A loop phenylalanine, with a methionine and an isoleucine as its hydrophobic partners, marks this site on 6-pyruvoyl tetrahydrobiopterin synthase from Thermoprotei. A 69-residue minibinder meets it with a sheet and a helix. Every structure and binding outcome described here is computed, not measured.

Target sequence: MHIKGCIALEISIGVDGIYFEAMHITHGFLDIDLIPHGHTYRLSVEIYGKPGSEGYILDLRELERIVRSVASNLDRSLIVPKGYTISDEVQTIFRKITICDKGNPTLENMALMIAENIYKLIGRKDIIVRVTLYEGASYFCRVSYP

Starting binder, the first baseline: MSEFERFSFRYEKNGVKLRIDYTNRGGRPRLFIRHEKGGKVLEFLITHYVLAELFLENAKELAAKLRAQ

Predicted starting complex, target first:
């Protein structure tokens, strides 16, 4: 097959335009990176797989529900590294705390965590989940899981 | 006086130092929170409209509780 972008037997379907707002605490390259920042994130999710006999990879409505559920759990949260200790005062202000099980909640680790969670919630082993996670206006990470 | 919303709170007791400063000038919020306890310092600068409003409400609630002590 000579069609640009997609190999003849590689097909994906997806959900785009799912937003959430969150803050994260990271250890970065500069001292400013240790200061928690809030971002608007946009989540784009593609599922690669083989269409079945009726031509479907999966139900897009169910995919959308799953992606929105994952985004909703992160929405309006403070995302912290695994093992990070939060004081009572800070937790009173940021009542929703999300632990990044990949460690430091960098854009890469957040994207990987999200992709893994979506994959597990779909519950199929014959697919690949590709997540593109946009942070603000300019930055993104793209990851495939598994 | 001022033509913008603002809130300010300072607290330093029992090993906790807390500073909250908020302004919203022309719909551009800036919520600053500095917390220091046990040698650990966390600073937050929230300029996202929805997040700043949410966390300001929570911060005011905390401030009220600390003032009552």
């Amino acid at each position: 097959m000579h069609i640009k972008g997609c190999i003849a037997l590689e097909i994906s379907i997806g959900v785009d335009g799912i937003y959430f707002e969150a803050m994260h605490i990271t250890h970065g390259f500069l001292d400013i990176d240790l200061i928690p920042h809030g971002h608007t994130y946009r989540l784009s999710v593609e599922i690669y797989g083989k269409p079945g006999s009726e031509g479907y990879i999966l139900d897009l409505r169910e995919l959308e529900r799953i992606v929105r559920s994952v985004a909703s759990n992160l929405d309006r949260s403070l995302i912290v590294p695994k093992g990070y200790t939060i004081s009572d005062e800070v937790q009173t202000i940021f009542r929703k705390i999300t632990i990044c099980d990949k460690g430091n909640p960098t854009l890469e680790n957040m994207a990987l965590m999200i992709a893994e969670n979506i994959y597990k919630l779909i519950g199929r082993k014959d697919i690949i989940v590709r997540v593109t996670l946009y942070e603000g206006a300019s930055y993104f990470c793209r990851v495939s899981y598994p | 006086m001022s033509e913008f919303e603002r809130f300010s709170f300072r607290y330093e007791k029992n090993g906790v130092k807390l500073r909250i400063d908020y302004t919203n000038r022309g719909g551009r919020p800036r919520l600053f929170i500095r917390h220091e306890k046990g040698g650990k310092v966390l600073e937050f600068l929230i300029t996202h409209y929805v997040l700043a409003e949410l966390f300001l409400e929570n911060a005011k609630e905390l401030a009220a509780k600390l003032r009552a002590q």

Mutations always refer to the binder.

## Step 1: E43A and E61S

E43A shortens a strand glutamate that grazes target Ile35 and Pro36, while E61S removes a helix glutamate paired with target Arg95. Together they are expected to hurt badly. No reliable pose emerges, so the cause is unclear, and the baseline stays.

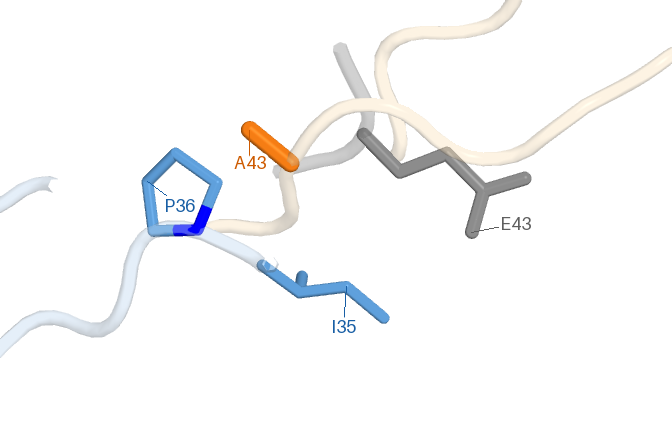
E43A near Ile35 and Pro36, laid onto the earlier pose, with the old side chain gray, the new one orange and target residues blue. Each close-up shows one of several predicted models, with close polar atoms joined by dashes; only those that persist from model to model count as bonds in the text.

## Step 2: K40Y, E43L and L62Y

Binder Lys40 touches target Tyr84 and hydrogen-bonds to the Thr85 backbone, Glu43 is peripheral, and Leu62 rests on target Glu89, Thr92 and Ile93. Replacing all three is computed to be strongly unfavorable. The variant has no dependable placement to explain why, and is dropped.

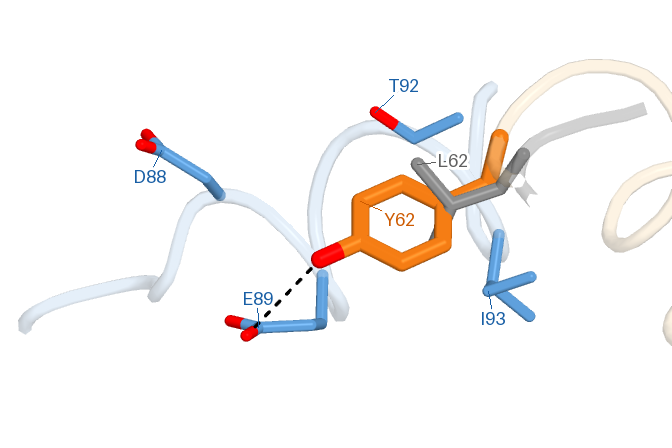
L62Y beside target Asp88, Glu89, Thr92 and Ile93.

## Step 3: L42R and L62N

Strand residue Leu42 only brushes target Tyr84 and Val90, whereas Leu62 lies against the target helix. The pair is expected to reduce affinity and is not kept. Arg42 hydrogen-bonds to target Tyr84, and Asn62 to Thr92 and the Glu89 backbone. These bonds probably cannot repay the lost packing on target Ile93 and the loss of Lys40's bond to target Thr85.

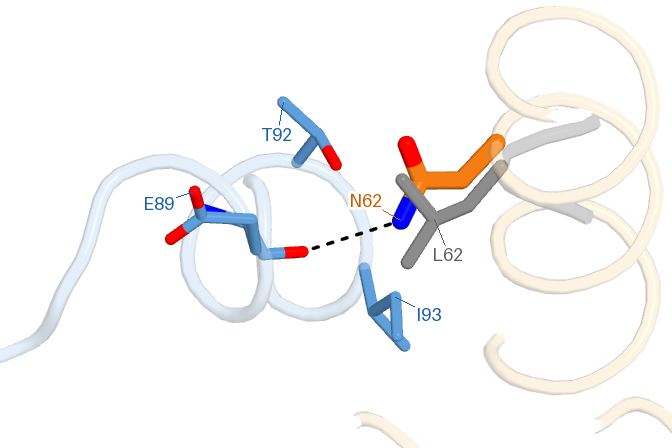
L62N with target Glu89, Thr92 and Ile93.

## Step 4: I46V and K65R

Strand residue Ile46 contacts target Met23 and Phe94; helix residue Lys65 has no stable partner. The mutations are computed to be about neutral, leaving the baseline in place. Val46 keeps only Met23, and Arg65 hydrogen-bonds to target Thr92. The changes may offset each other, or both may matter little.

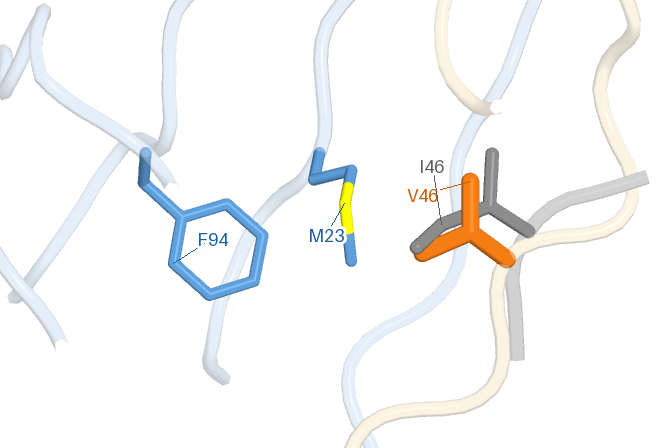
I46V next to target Met23 and Phe94.

## Step 5: V16T, H35V and L45D

In the binder's sheet, Val16 touches target Glu89, His35 hydrogen-bonds to Ser87 and Glu89, and Leu45 skims Pro36. This set is expected to hurt and is discarded. Thr16 and Val35 hardly reach the target, Asp45 loses contact, and Lys40 releases target Thr85. Valine cannot replace the histidine's hydrogen bonds, a plausible part of the cost.

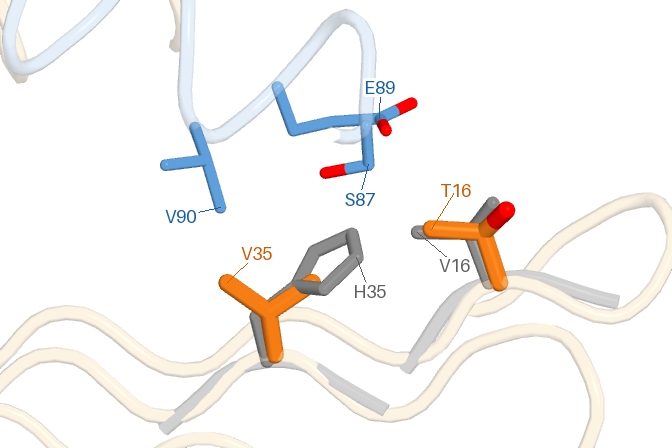
H35V and V16T near target Ser87, Glu89 and Val90.

## Step 6: V50W and L62K

V50W enlarges a helix residue that grazes target Arg76, and L62K puts a charge where leucine covers target Ile93. The result is computed to be highly unfavorable, with no trustworthy pose, so the baseline holds. All three replacements of Leu62 so far have fared poorly, which suggests leucine suits this spot, although none came alone.

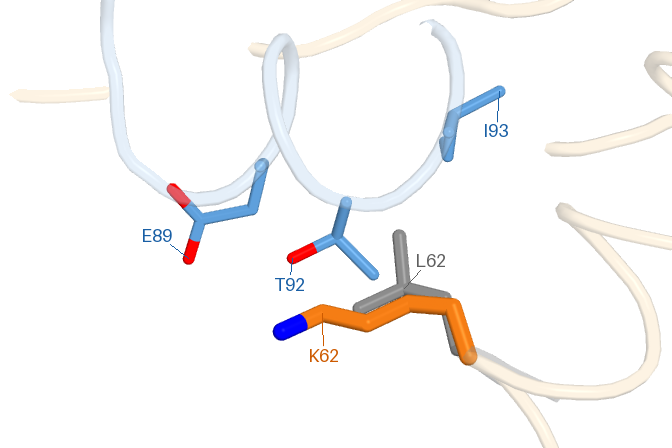
L62K beside target Glu89, Thr92 and Ile93.

## Step 7: H48N and F55Y

Loop residue His48 touches target Glu21 and hydrogen-bonds to Thr40, while helix residue Phe55 sits on target Met23 and Phe94. These mutations are expected to enhance affinity, and both enter the baseline. Asn48 hydrogen-bonds to both Glu21 and Thr40, and Tyr55 extends its ring contacts to Ile93. Binder Leu51 also reaches Met23, though Ile46 leaves Phe94. Better polar pairing and broader packing may both contribute.

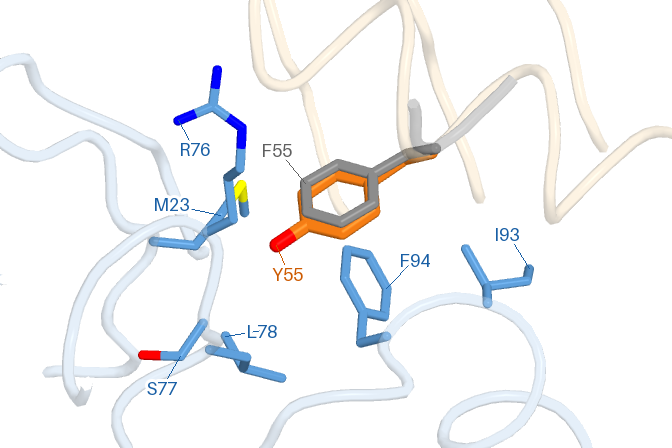
F55Y among target Met23, Arg76, Ile93 and Phe94.

## Step 8: E43D, L51A and N58S

Glu43 lies at the rim, helix residue Leu51 spans target Glu21, Ala22, Met23, Gly38 and Arg76, and Asn58 meets target Ile93 and Arg95. Shortening all three is expected to reduce affinity sharply, so none is retained. Asp43 stays marginal and Ser58 keeps its bond to the Ile93 backbone but loses Arg95. Ala51 has no steady contact, making the vacated space the likeliest problem.

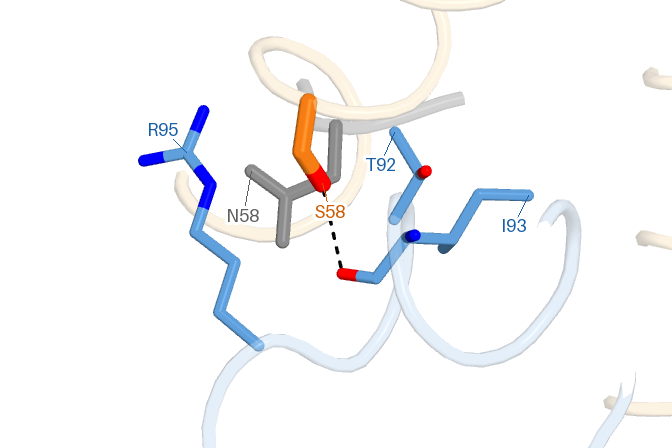
N58S near target Thr92, Ile93 and Arg95.

## Step 9: L42Q and L54I

Leu42 lightly touches target Tyr84 and Val90, and helix residue Leu54 leans on target Arg76. Little change in affinity is expected, and the baseline stands. Gln42 hydrogen-bonds to Tyr84 and the Thr85 backbone, and Ile54 preserves the Arg76 contact. A lost salt bridge between binder Lys37 and target Glu89 may cancel any gain.

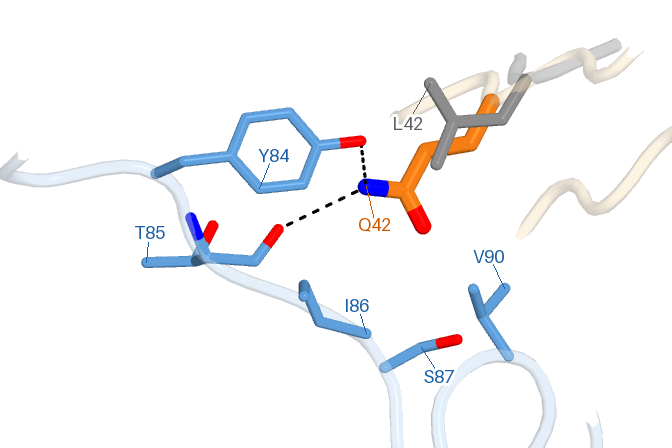
L42Q beside target Tyr84, Thr85, Ile86 and Ser87.

## Step 10: V16K, F44Y and E61Y

Val16 contacts target Glu89, strand residue Phe44 nestles against Pro36, Val90 and Phe94, and Glu61 pairs with Arg95. The combination is computed to be unfavorable and is set aside. Lys16 forms a salt bridge with target Glu89, Tyr44 adds a hydrogen bond to Tyr84, and Tyr61 trades Arg95 for packing on Thr92. Meanwhile binder His35, Lys37 and Lys40 all lose contacts, so the new lysine may displace an existing network.

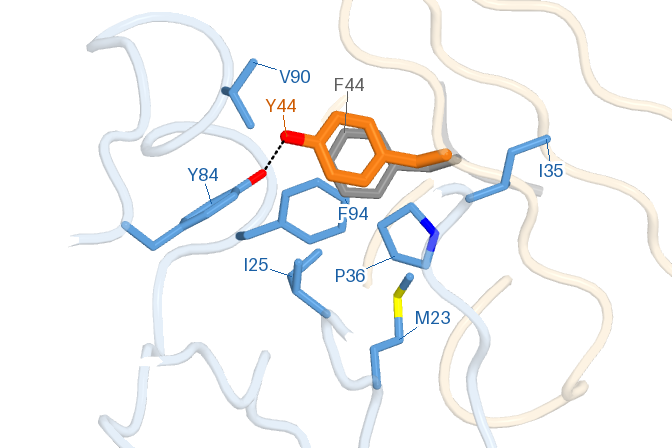
F44Y among target Pro36, Tyr84, Val90 and Phe94.

## Step 11: E43P and L51F

E43P puts proline at the strand position skirting target Ile35 and Pro36, and L51F puts a ring in Leu51's seat between target Glu21 and Arg76. The pair is expected to hurt; the baseline is unchanged. Phe51 keeps most partners but misses Gly38, and binder Asn48 loses target Thr40. The ring may fit less well, or proline may disturb the strand.

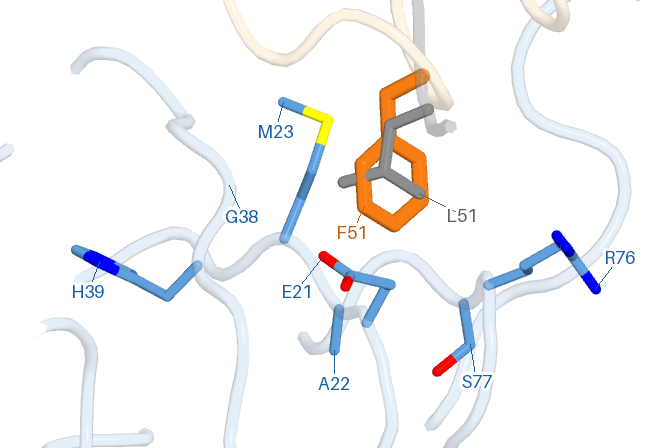
L51F with target Glu21, Met23, Gly38 and Arg76.

## Step 12: F44V and L51A

Phe44 covers target Pro36, Val90 and Phe94, and Leu51 covers the patch around target Ala22. A large loss of affinity is expected from shrinking both, and neither mutation is kept. Val44 scarcely reaches its partners, Ala51 disengages, and binder Asn48 loses both hydrogen bonds. The hydrophobic center is probably left underfilled.

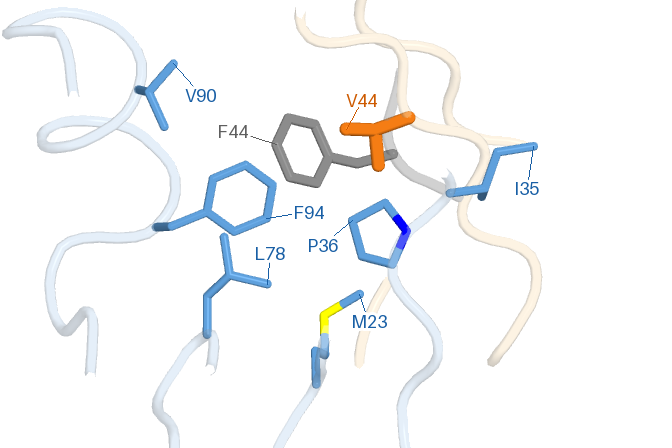
F44V near target Pro36, Val90 and Phe94.

## Step 13: E43D and L51V

Glu43, at the edge by target Pro36, and Leu51, reaching from target Glu21 to Arg76, each lose one carbon. This is computed to be very unfavorable, so the baseline remains. Asp43 makes the same faint contacts, but Val51 retains only Glu21 and Met23. Leucine's reach seems important, though the mutation at 43 could share the blame.

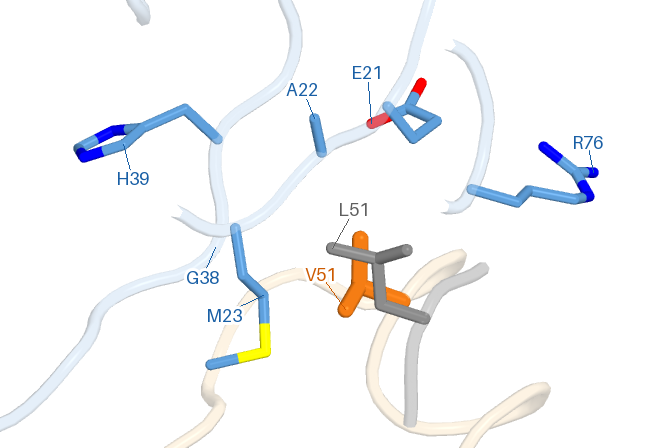
L51V with target Glu21, Ala22, Met23, Gly38 and Arg76.

## Step 14: L42E, F44Y and I46V

Along one binder strand, Leu42 brushes target Tyr84 and Val90, Phe44 contacts Pro36, Val90 and Phe94, and Ile46 touches Met23. The three mutations are expected to help and are carried forward. Glu42 lies against target Ile86 and hydrogen-bonds to both the backbone and side chain of Ser87. Tyr44 bonds to Tyr84, and Val46 touches Met23 and Phe94.

A carboxylate suits a loop offering hydrogen-bond donors. Since F44Y and I46V appeared earlier in variants that did not improve, Glu42 or the combination may be responsible.

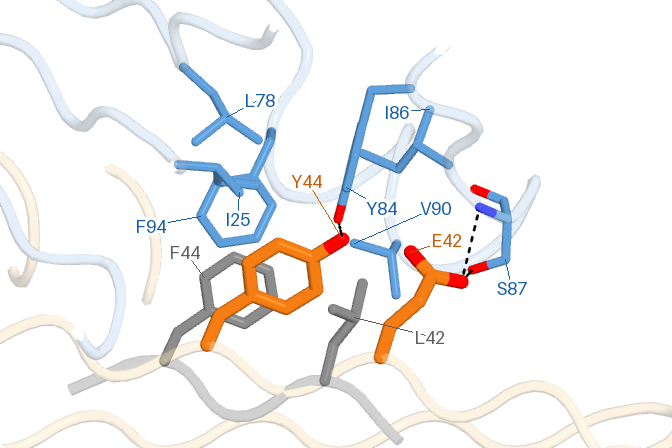
F44Y and L42E near target Tyr84, Ile86, Ser87 and Phe94.

## Step 15: L54Y and N58R

On the binder helix, Leu54 touches target Arg76, and Asn58 hydrogen-bonds to Arg95 and the Ile93 backbone. The pair is computed to be favorable and joins the baseline. Tyr54 contacts both target arginines, while Arg58 bonds to the backbones of Thr92 and Ile93. Binder Tyr55 also gains a bond to the target Ser77 backbone. Aromatic packing on arginine and the backbone bonds apparently outweigh the losses, which include Glu61's salt bridge.

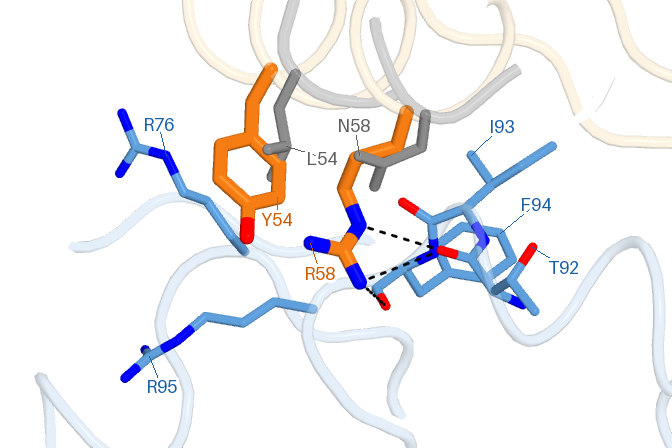
N58R and L54Y near target Arg76, Thr92, Ile93 and Arg95.

## Step 16: Y44F, Y55F and R58K

Binder Tyr44 hydrogen-bonds to target Tyr84, Tyr55 to the Arg76 and Ser77 backbones, and Arg58 to the Thr92 and Ile93 backbones. These conservative swaps are expected to reduce affinity and are not adopted. Much of the packing survives, but all those bonds vanish, as does the backbone pairing of binder Leu45 with target Pro36. The polar tips likely matter, at least collectively.

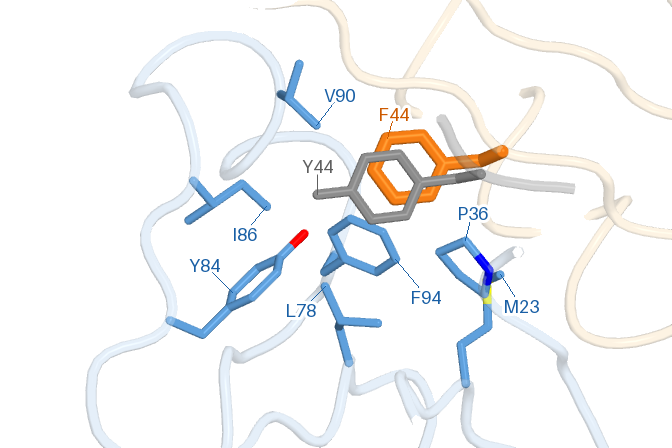
Y44F among target Met23, Pro36, Tyr84 and Phe94.

## What the target wants

The best design comes from step 15 and carries L42E, F44Y, I46V, H48N, L54Y, F55Y and N58R. It is expected to bind far better than the start, and its interface is predicted with confidence.

Final binder: MSEFERFSFRYEKNGVKLRIDYTNRGGRPRLFIRHEKGGKVEEYLVTNYVLAEYYLERAKELAAKLRAQ

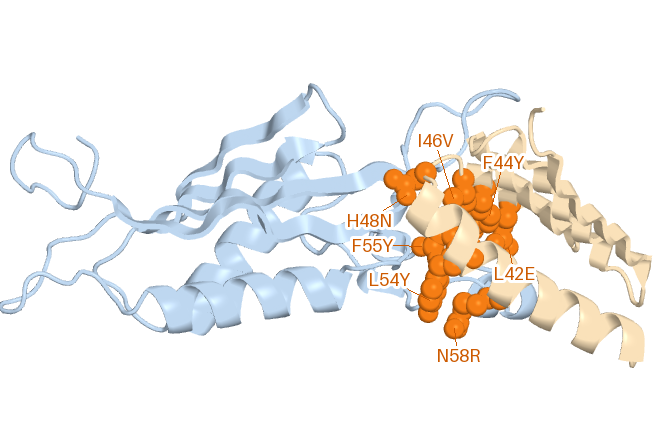
The final complex, with the target pale blue, the binder pale orange and side chains that differ from the start as orange spheres.

The predictions favor tyrosines at binder positions 44 and 55, their rings on target Met23 and Phe94 and their hydroxyls bonded to nearby loops. They favor leucine at 51, between target Glu21 and Arg76, and at 62, against Ile93. Around this core, they prefer Tyr54 against the target's two arginines and Arg58 against the backbone of Thr92 and Ile93. At the edges, binder His35, Lys40 and Glu42 engage the target stretch from Thr85 to Glu89, and Asn48 bonds to target Thr40.

The predictions argue against shrinking 44 or 51, replacing Leu62, or trading packing for extra hydrogen bonds. Every variant altering Glu43 also fares poorly, for reasons its slight contacts do not explain. Because mutations always come in groups, each single-position preference remains an inference.